# Side-chain replacements in a minibinder against a cyclic nucleotide-binding domain-containing protein

The target is a cyclic nucleotide-binding domain-containing protein from Bacteroidota.

Target sequence: MIDNIQYDLLIGQLDWYGYVSPGLRKVLRPLLKLVEYQSTQIIKNAGEAEKYIWFILDGYIRFVRPARGEYPARTVRFSFPGAITSEGNPFGQYQNRSDIEVLKGSLLVQVEIAAILKLSARFMELKKIADGIEDNTHTWGLIEYHCRKAKGKKAFYEEYRSDHPDLFKAYPHEQILDYLLIYDNSYL

Starting minibinder sequence: MSEKEEFVEFMNALKNGKFLPKPPHGPTNFDVSDEEIEKIYQSMKKYDPPILERIEKIGDRNLKRD

Backbone model:
């Protein structure tokens, strides 16, 4: 069961996006499921409709666009502890183009999208928070993209490795290089 | 504050870990020089101008200012 410390971490992240009313704080907790993953596995396949939203307490999620035609599979995103993550917004639409892979040993908080939608009739701040999560995810992605362009491949790789030593310990190096669009074997 | 000054403040806050709580996606501490911040600003202004308004809004909500 999610404990008070874990719940306060989630609420702290929601507060970054918008006001969480005392009523919402009370009714949201029973909808949450704590899940520990014993193996690296796909928790949503590409093409499947979104069913859940995840909050990462510990561990990592990797988003993989599967191979299509002559194009190999590609790592397109990593999500880190503290992220509230999915491929979509419960109140919007998303193309569901990625496999969502959870790393062995990860601890996630899971909530059903259907439950969030039902609760939103009473708590209008849920839409604002969800829209904020989507907007911030997009904005941080663009910041990272422009930083990579400005620094160049080599300098950005060194910064990324310095900023995320635990990610580099957790994943095969080639998957991180794939995310960074680095295909030069000298980096191995 | 001008658009550019807002962006520079935002990037320095990101570099120095001033967001509380941590931003929900991506790295929080870019080691960017002043020259790199200028390059990033010019790249965003040229290729993704609406992002600069979003950055201003994020900063207004989440940075501590006197």
């Amino acid at each position: 069961m999610i404990d008070n410390i874990q719940y306060d971490l989630l609420i702290g992240q929601l507060d970054w996006y918008g006001y969480v009313s005392p009523g919402l704080r009370k009714v949201l907790r029973p909808l949450l499921k704590l899940v520990e993953y014993q193996s690296t596995q796909i928790i949503k396949n590409a093409g499947e409709a979104e069913k859940y939203i995840w909050f990462i307490l510990d561990g990592y999620i990797r988003f993989v666009r599967p191979a299509r035609g002559e194009y190999p599979a590609r790592t397109v995103r990593f999500s880190f502890p503290g992220a509230i993550t999915s491929e979509g917004n419960p109140f919007g639409q998303y193309q569901n183009r990625s496999d969502i892979e959870v790393l062995k040993g990860s601890l996630l908080v899971q909530v059903e999208i259907a439950a969030i939608l039902k609760l939103s009739a009473r708590f209008m701040e849920l839409k604002k928070i969800a829209d904020g999560i989507e907007d911030n995810t997009h904005t941080w992605g663009l910041i990272e993209y422009h930083c990579r362009k400005a620094k160049g491949k080599k300098a950005f790789y060194e910064e990324y490795r310095s900023d995320h030593p635990d990610l580099f310990k957790a994943y095969p190096h080639e998957q991180i290089l794939d995310y960074l669009l680095i295909y030069d074997n000298s980096y191995l | 504050m001008s658009e550019k000054e807002e962006f520079v403040e935002f990037m320095n806050a990101l570099k120095n870990g001033k967001f509380l709580p941590k931003p929900p996606h991506g790295p929080t501490n870019f080691d960017v020089s002043d020259e790199e911040i200028e390059k990033i600003y010019q790249s965003m202004k040229k290729y993704d101008p609406p992002i600069l308004e979003r950055i201003e809004k994020i900063g207004d909500r989440n940075l501590k200012r006197d």

All structures and binding effects described here are computed rather than measured, and they may be mistaken.

## The first helix and the long loop

In round 1, predicted affinity after Phe10→Val, Pro27→Lys, Lys39→Tyr and Asn62→Asp stands far below that of the starting design, which remains the current lead. In the lead, Phe10 of the first helix rests on the target's Trp140 and Ile143, and Asn62 of the third helix hydrogen-bonds to the backbone of the target's Trp16. Pro27 and Lys39 only graze the target. Valine could leave hydrophobic surface uncovered, but the variant has no reliable placement, and no single replacement can be blamed.

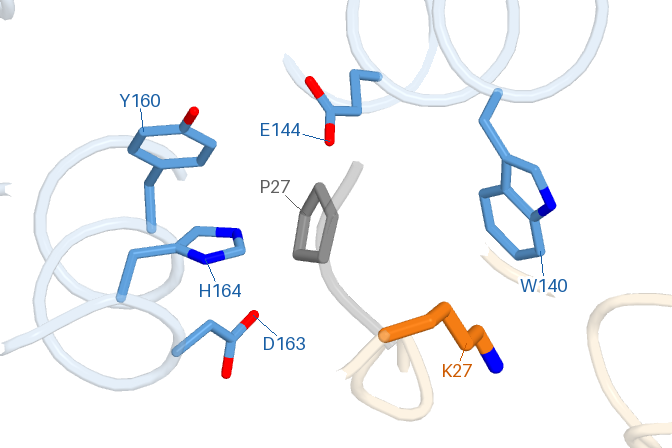
Pro27→Lys near the target's Trp140, Glu144 and His164, with the old side chain in gray, the new one in orange and target residues in blue. Throughout, dashed lines are the polar contacts of just the one model drawn; the text goes by what most predictions agree on, which may be fewer bonds.

Put simply, Phe10→His, Leu14→Phe, Lys39→Leu and Asp48→Glu in round 2 are predicted to make this binder stick much less tightly. The lead's Phe10 and Leu14 both cover the target's Trp140, while Asp48 meets the target's Leu142 and His146. A more polar ring beside a bulkier neighbor may fit Trp140 poorly, although no dependable model of the complex is available to show it.

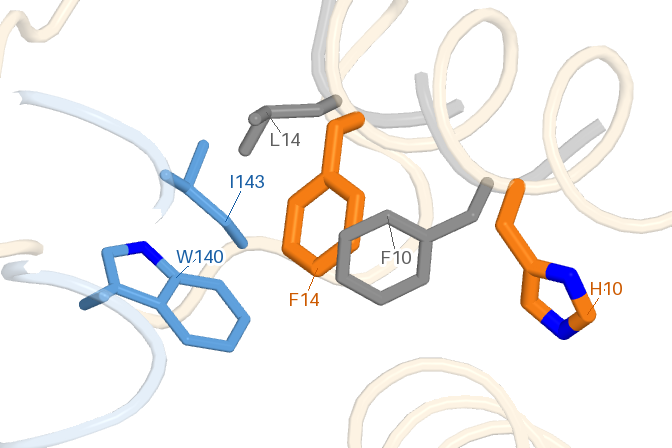
Leu14→Phe and Phe10→His by the target's Trp140 and Ile143, with the variant laid onto the earlier design's pose.

Round 3 models Pro23→Leu, and it appears to impair binding. Pro23, in the binder's long loop, lies against the target's Trp16 and Trp140, whereas leucine retains only Trp16. The binder's His25 also leaves Trp140 and meets the target's Ala83, and Pro24 picks up the target's Gln13 and Gly82. Proline restricts the backbone, so its removal plausibly lets the loop settle less favorably. The starting design is retained.

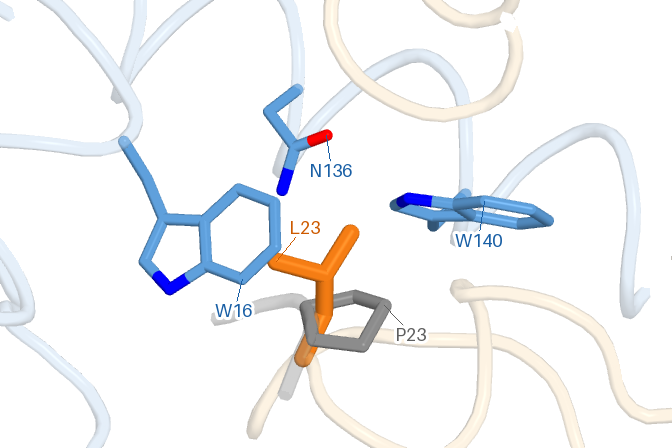
Pro23→Leu among the target's Trp16, Asn136 and Trp140.

## The second and third helices

In round 4, predicted engagement of the target by the Lys39→Leu variant wanes sharply, and the lead is unchanged. Lys39, in the binder's second helix, only brushes the target's Ala150, yet the variant cannot be positioned with confidence. So slight a contact does not explain the result. This replacement alone could, however, account for the loss in round 2.

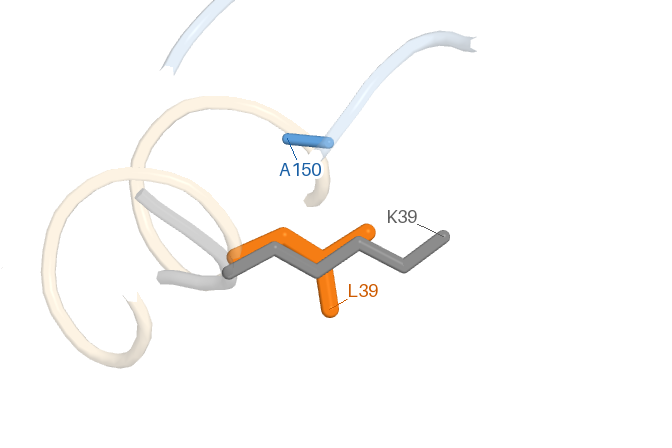
Lys39→Leu beside the target's Ala150.

Computed affinity after Asn62→His, in round 5, stands above that of the current lead. Like asparagine, histidine hydrogen-bonds to the backbone of the target's Trp16 and lies against that residue. The contacts therefore offer no clear explanation, though an imidazole ring may fit the tryptophan better while still donating a hydrogen bond. This variant becomes the lead.

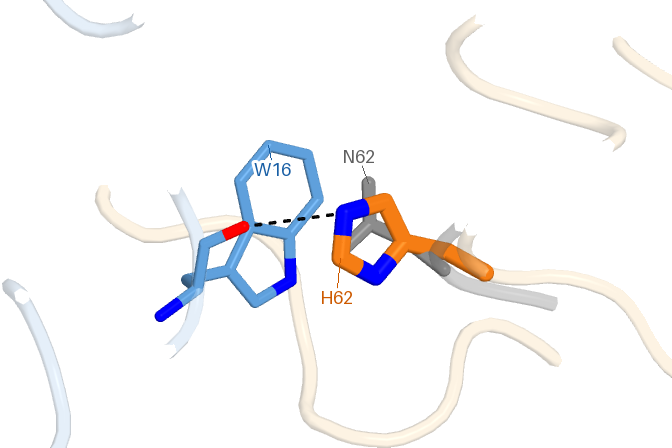
Asn62→His beside the target's Trp16.

In round 6, Asp48→Tyr is expected to make the binder stick far less tightly, and it is not kept. Asp48 sits in the loop between the second and third helices, where it touches the target's Leu142 and hydrogen-bonds to its His146. No trustworthy arrangement emerges with tyrosine, whose large ring is probably unable to reproduce this short polar contact.

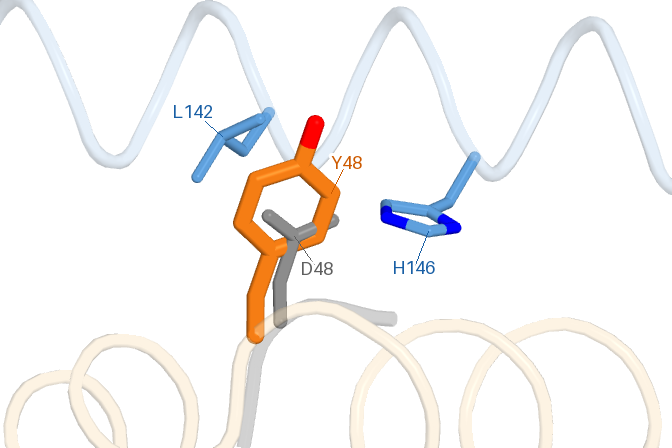
Asp48→Tyr near the target's Leu142 and His146, with the variant laid onto the earlier design's pose.

What is modeled in round 7 is Asn29→Ser with Asp48→Asn, and the pair appears to weaken binding. In the long loop, Ser29 forms a hydrogen bond to the target's Asp163, which Asn29 scarcely reaches. Asn48 preserves the contacts with the target's Leu142 and His146, and the binder's Arg54 gains packing against the target's Asp135. These contacts do not account for the decline, and neither replacement is carried forward.

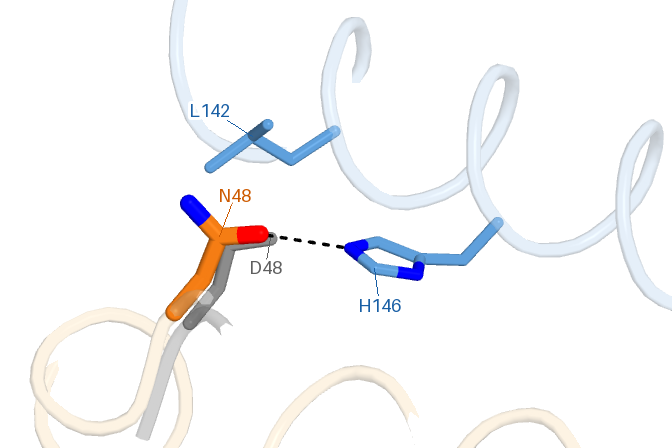
Asp48→Asn beside the target's Leu142 and His146.

Modeled engagement by the round 8 variant, carrying Met11→Tyr, Leu14→Met, Phe30→Arg and Lys39→Trp, falls steeply. In the lead, Met11 rests on the target's Ile143, Leu14 on its Trp140, and Phe30 on its Cys147 and Phe156. Lys39 here touches the target's Ala150 and hydrogen-bonds to its backbone, which suggests a role that leucine could not fill in round 4. Arginine is an unlikely substitute for the nonpolar Phe30, but the variant's placement is uncertain and the causes cannot be separated.

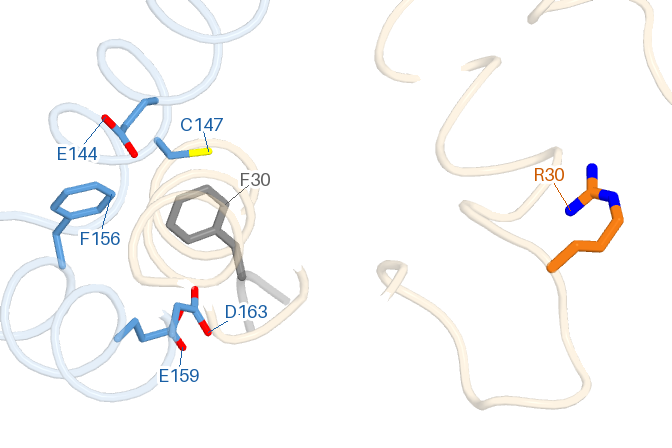
Phe30→Arg near the target's Glu144, Cys147 and Phe156, with the variant laid onto the earlier design's pose.

In round 9, predicted affinity after Glu36→Leu stands far below that of the current lead. Glu36, in the second helix, forms a salt bridge with the target's Lys151, and leucine can only lean against that side chain. The binder shifts: its Phe10 exchanges the target's Trp140 and Ile143 for Thr139, and its Pro23 leaves the target's Trp16. The charge pair thus seems to help hold the whole binder in register, and Glu36 stays.

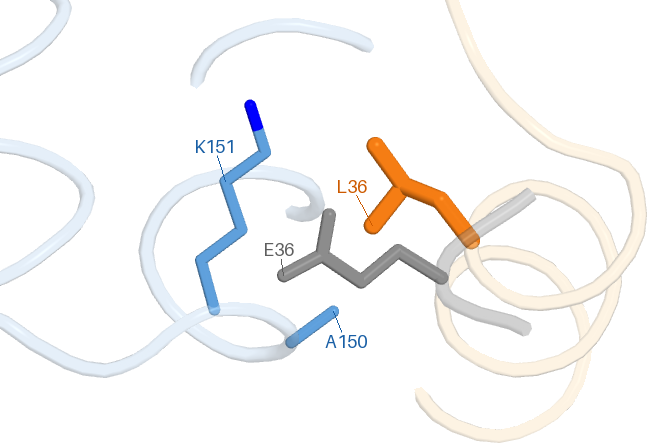
Glu36→Leu beside the target's Ala150 and Lys151.

## The long loop and its flanking contacts

Put simply, His25→Leu in round 10 is predicted to leave the binder sticking about as tightly as before. Both side chains touch the target's Thr137 and Trp140, and leucine trades the target's Ala83 for Asn136. This loop position apparently does not depend on the polar ring of histidine. With no gain, the lead keeps His25.

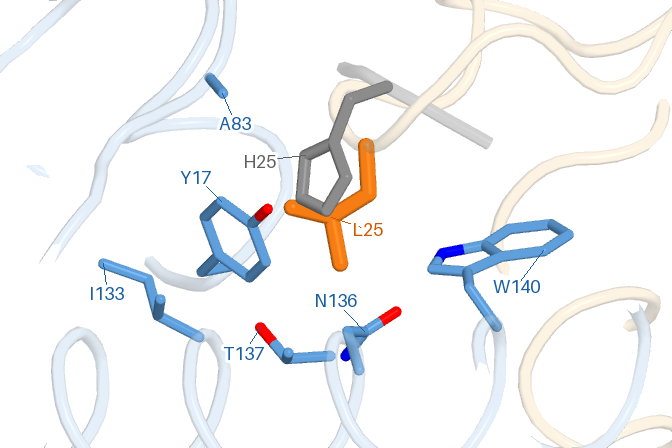
His25→Leu among the target's Ala83, Asn136, Thr137 and Trp140.

Round 11 models Thr28→Phe with Tyr47→Glu, and together they appear to enhance binding. Thr28 has no persistent partner, whereas Phe28 extends from the long loop onto the target's Glu144 and Cys147. At the end of the second helix, Tyr47 only skims the target's His146 and Lys149. Glu47 rests on His146, forms a salt bridge with Lys149 and hydrogen-bonds to the target's Tyr145. Added burial and charge pairing may both contribute, in unknown shares, and both replacements enter the new lead.

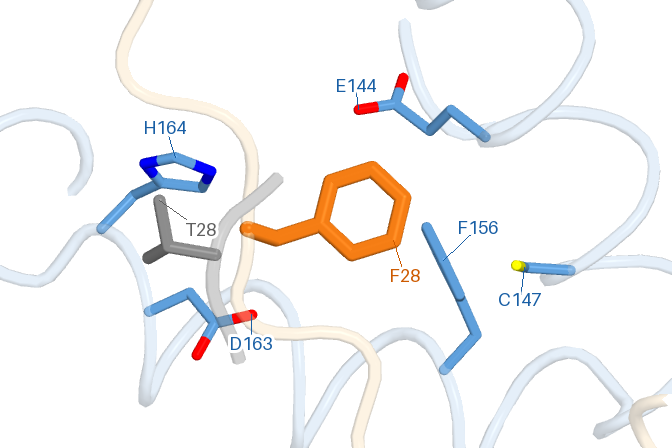
Thr28→Phe near the target's Glu144, Cys147 and Phe156.

In round 12, computed engagement by the variant with Gly26→Thr, Glu36→Tyr, Arg54→His and His62→Ile drops greatly, and it is set aside. The lead's Gly26 lies at the fringe of the interface, but Glu36 and Arg54 form salt bridges with the target's Lys151 and Asp135, respectively, and His62 bonds to the backbone of the target's Trp16. The replacements are poorly equipped to keep these interactions, and no convincing complex is obtained. In light of round 9, losing Glu36 might suffice.

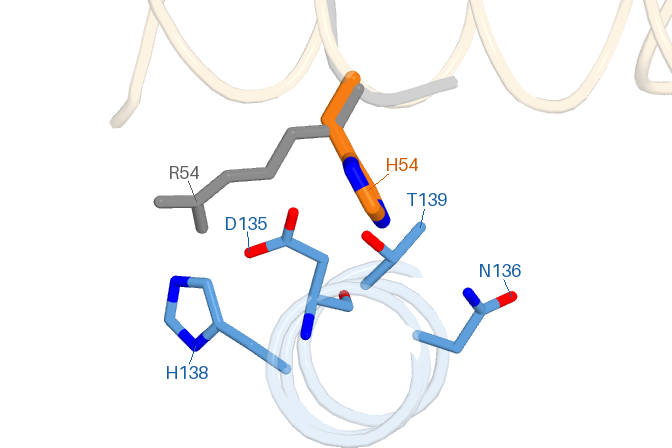
Arg54→His near the target's Asp135 and His138, with the variant laid onto the earlier design's pose.

Expected affinity after His25→Trp, Phe28→Lys, Ile51→Ser and Ile58→Ala, in round 13, stands far below that of the current lead. Trp25 settles on the target's Gly82 and Ala83, but Lys28 gives up the phenylalanine's hold on the target's Glu144 and Cys147. In the third helix, Ser51 keeps the target's Leu142, while neither it nor Ala58 maintains contact with Thr139. The binder's Phe10 also loses the target's Trp140, and Phe30 loses Cys147. A broad loss of nonpolar packing is the likely cause, and the lead is retained.

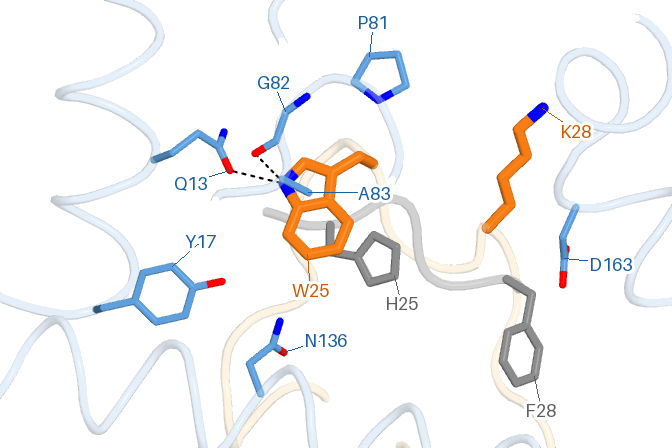
His25→Trp and Phe28→Lys, with the target's Gly82, Ala83 and Asp163 among the residues drawn.

In round 14, Asp48→Asn alone is predicted to leave the binder sticking much as before, and it is not adopted. Asparagine again preserves the packing on the target's Leu142 and the hydrogen bond to its His146. Compact size and hydrogen bonding therefore seem to matter more here than charge. This points to Asn29→Ser as the liability in round 7, although the lead has since changed.

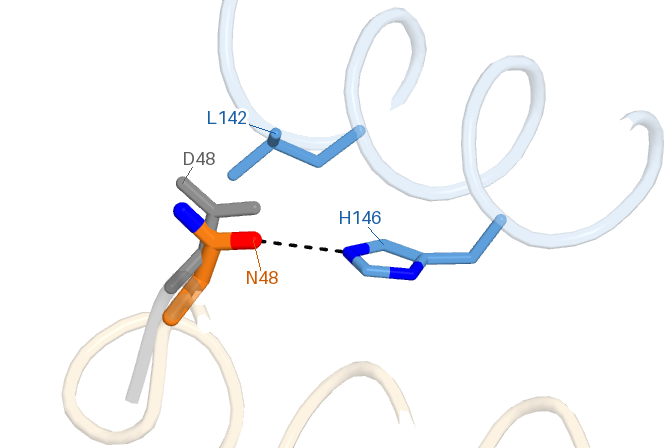
Asp48→Asn next to the target's Leu142 and His146.

What is modeled in round 15 is Pro21→Lys, His25→Gly, Pro27→Thr and Leu63→Ile, and the combination appears to enhance binding. Lys21 keeps the proline's contact with the target's Trp16 and adds a salt bridge to its Asp15. Thr27 reaches the target's Trp140, where Pro27 has no lasting contact, and the binder's Phe28 gains the target's Tyr160. Gly25, like the histidine in the lead, only skims the target, and neither residue at position 63 has a steady partner. The new charge pair and a reseated loop are plausible sources of the gain, but none is tested alone. All four replacements are kept.

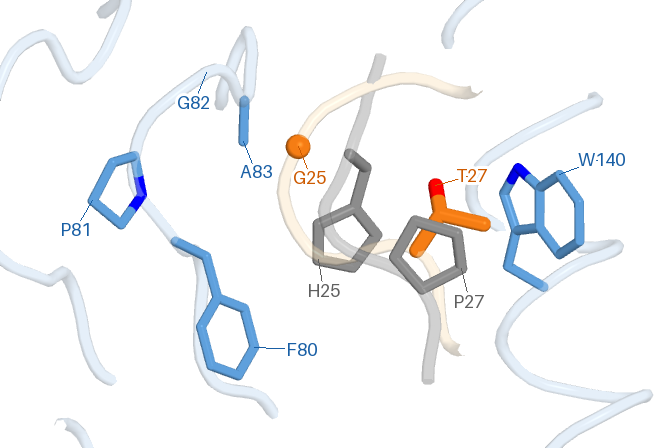
His25→Gly and Pro27→Thr near the target's Phe80, Pro81, Gly82, Ala83 and Trp140.

## The interface as a whole

The best design overall combines the replacements of rounds 5, 11 and 15. It is predicted to bind far better than the starting design, and its interface is modeled with confidence.

Its sequence is: MSEKEEFVEFMNALKNGKFLKKPPGGTFNFDVSDEEIEKIYQSMKKEDPPILERIEKIGDRHIKRD

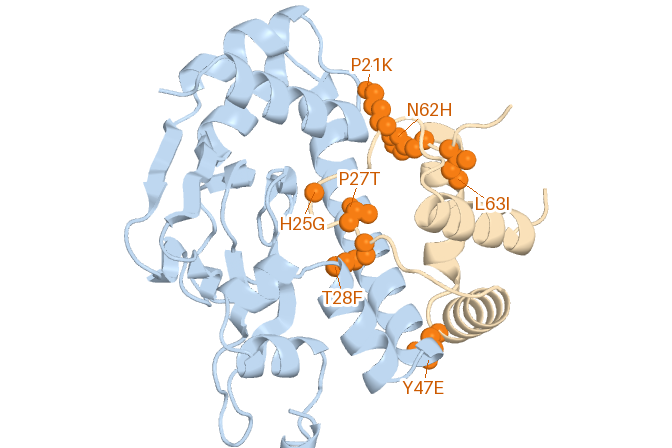
The whole final complex, with the target in pale blue, the binder in pale orange and side chains that differ from the start as orange spheres.

The predictions favor nonpolar cover along the target helix running from Thr139 to Ala150. The binder's Phe10, Met11 and Leu14 cover the target's Trp140 and Ile143, with Thr27 also on Trp140, while Phe30, Ile40, Met44, Ile51, Ile55 and Ile58 line the same helix. An aromatic residue at binder position 28 is part of an improved combination. Around the target's Trp16, the models prefer proline at binder position 23 and histidine over asparagine at 62.

Charged partners appear to secure the edges. The binder's Glu36 opposite the target's Lys151 has the most direct support, whereas Glu47 opposite Lys149 and Lys21 opposite Asp15 are favored only within combinations. Position 48 suits a short hydrogen-bonding side chain, aspartate or asparagine, facing the target's His146, and position 25 tolerates some variation. The predictions argue against leucine at binder positions 23 and 36, a bulky ring at 48, thinning several nonpolar contacts at once, and hydrophobic substitutes for Lys39, however peripheral that residue looks.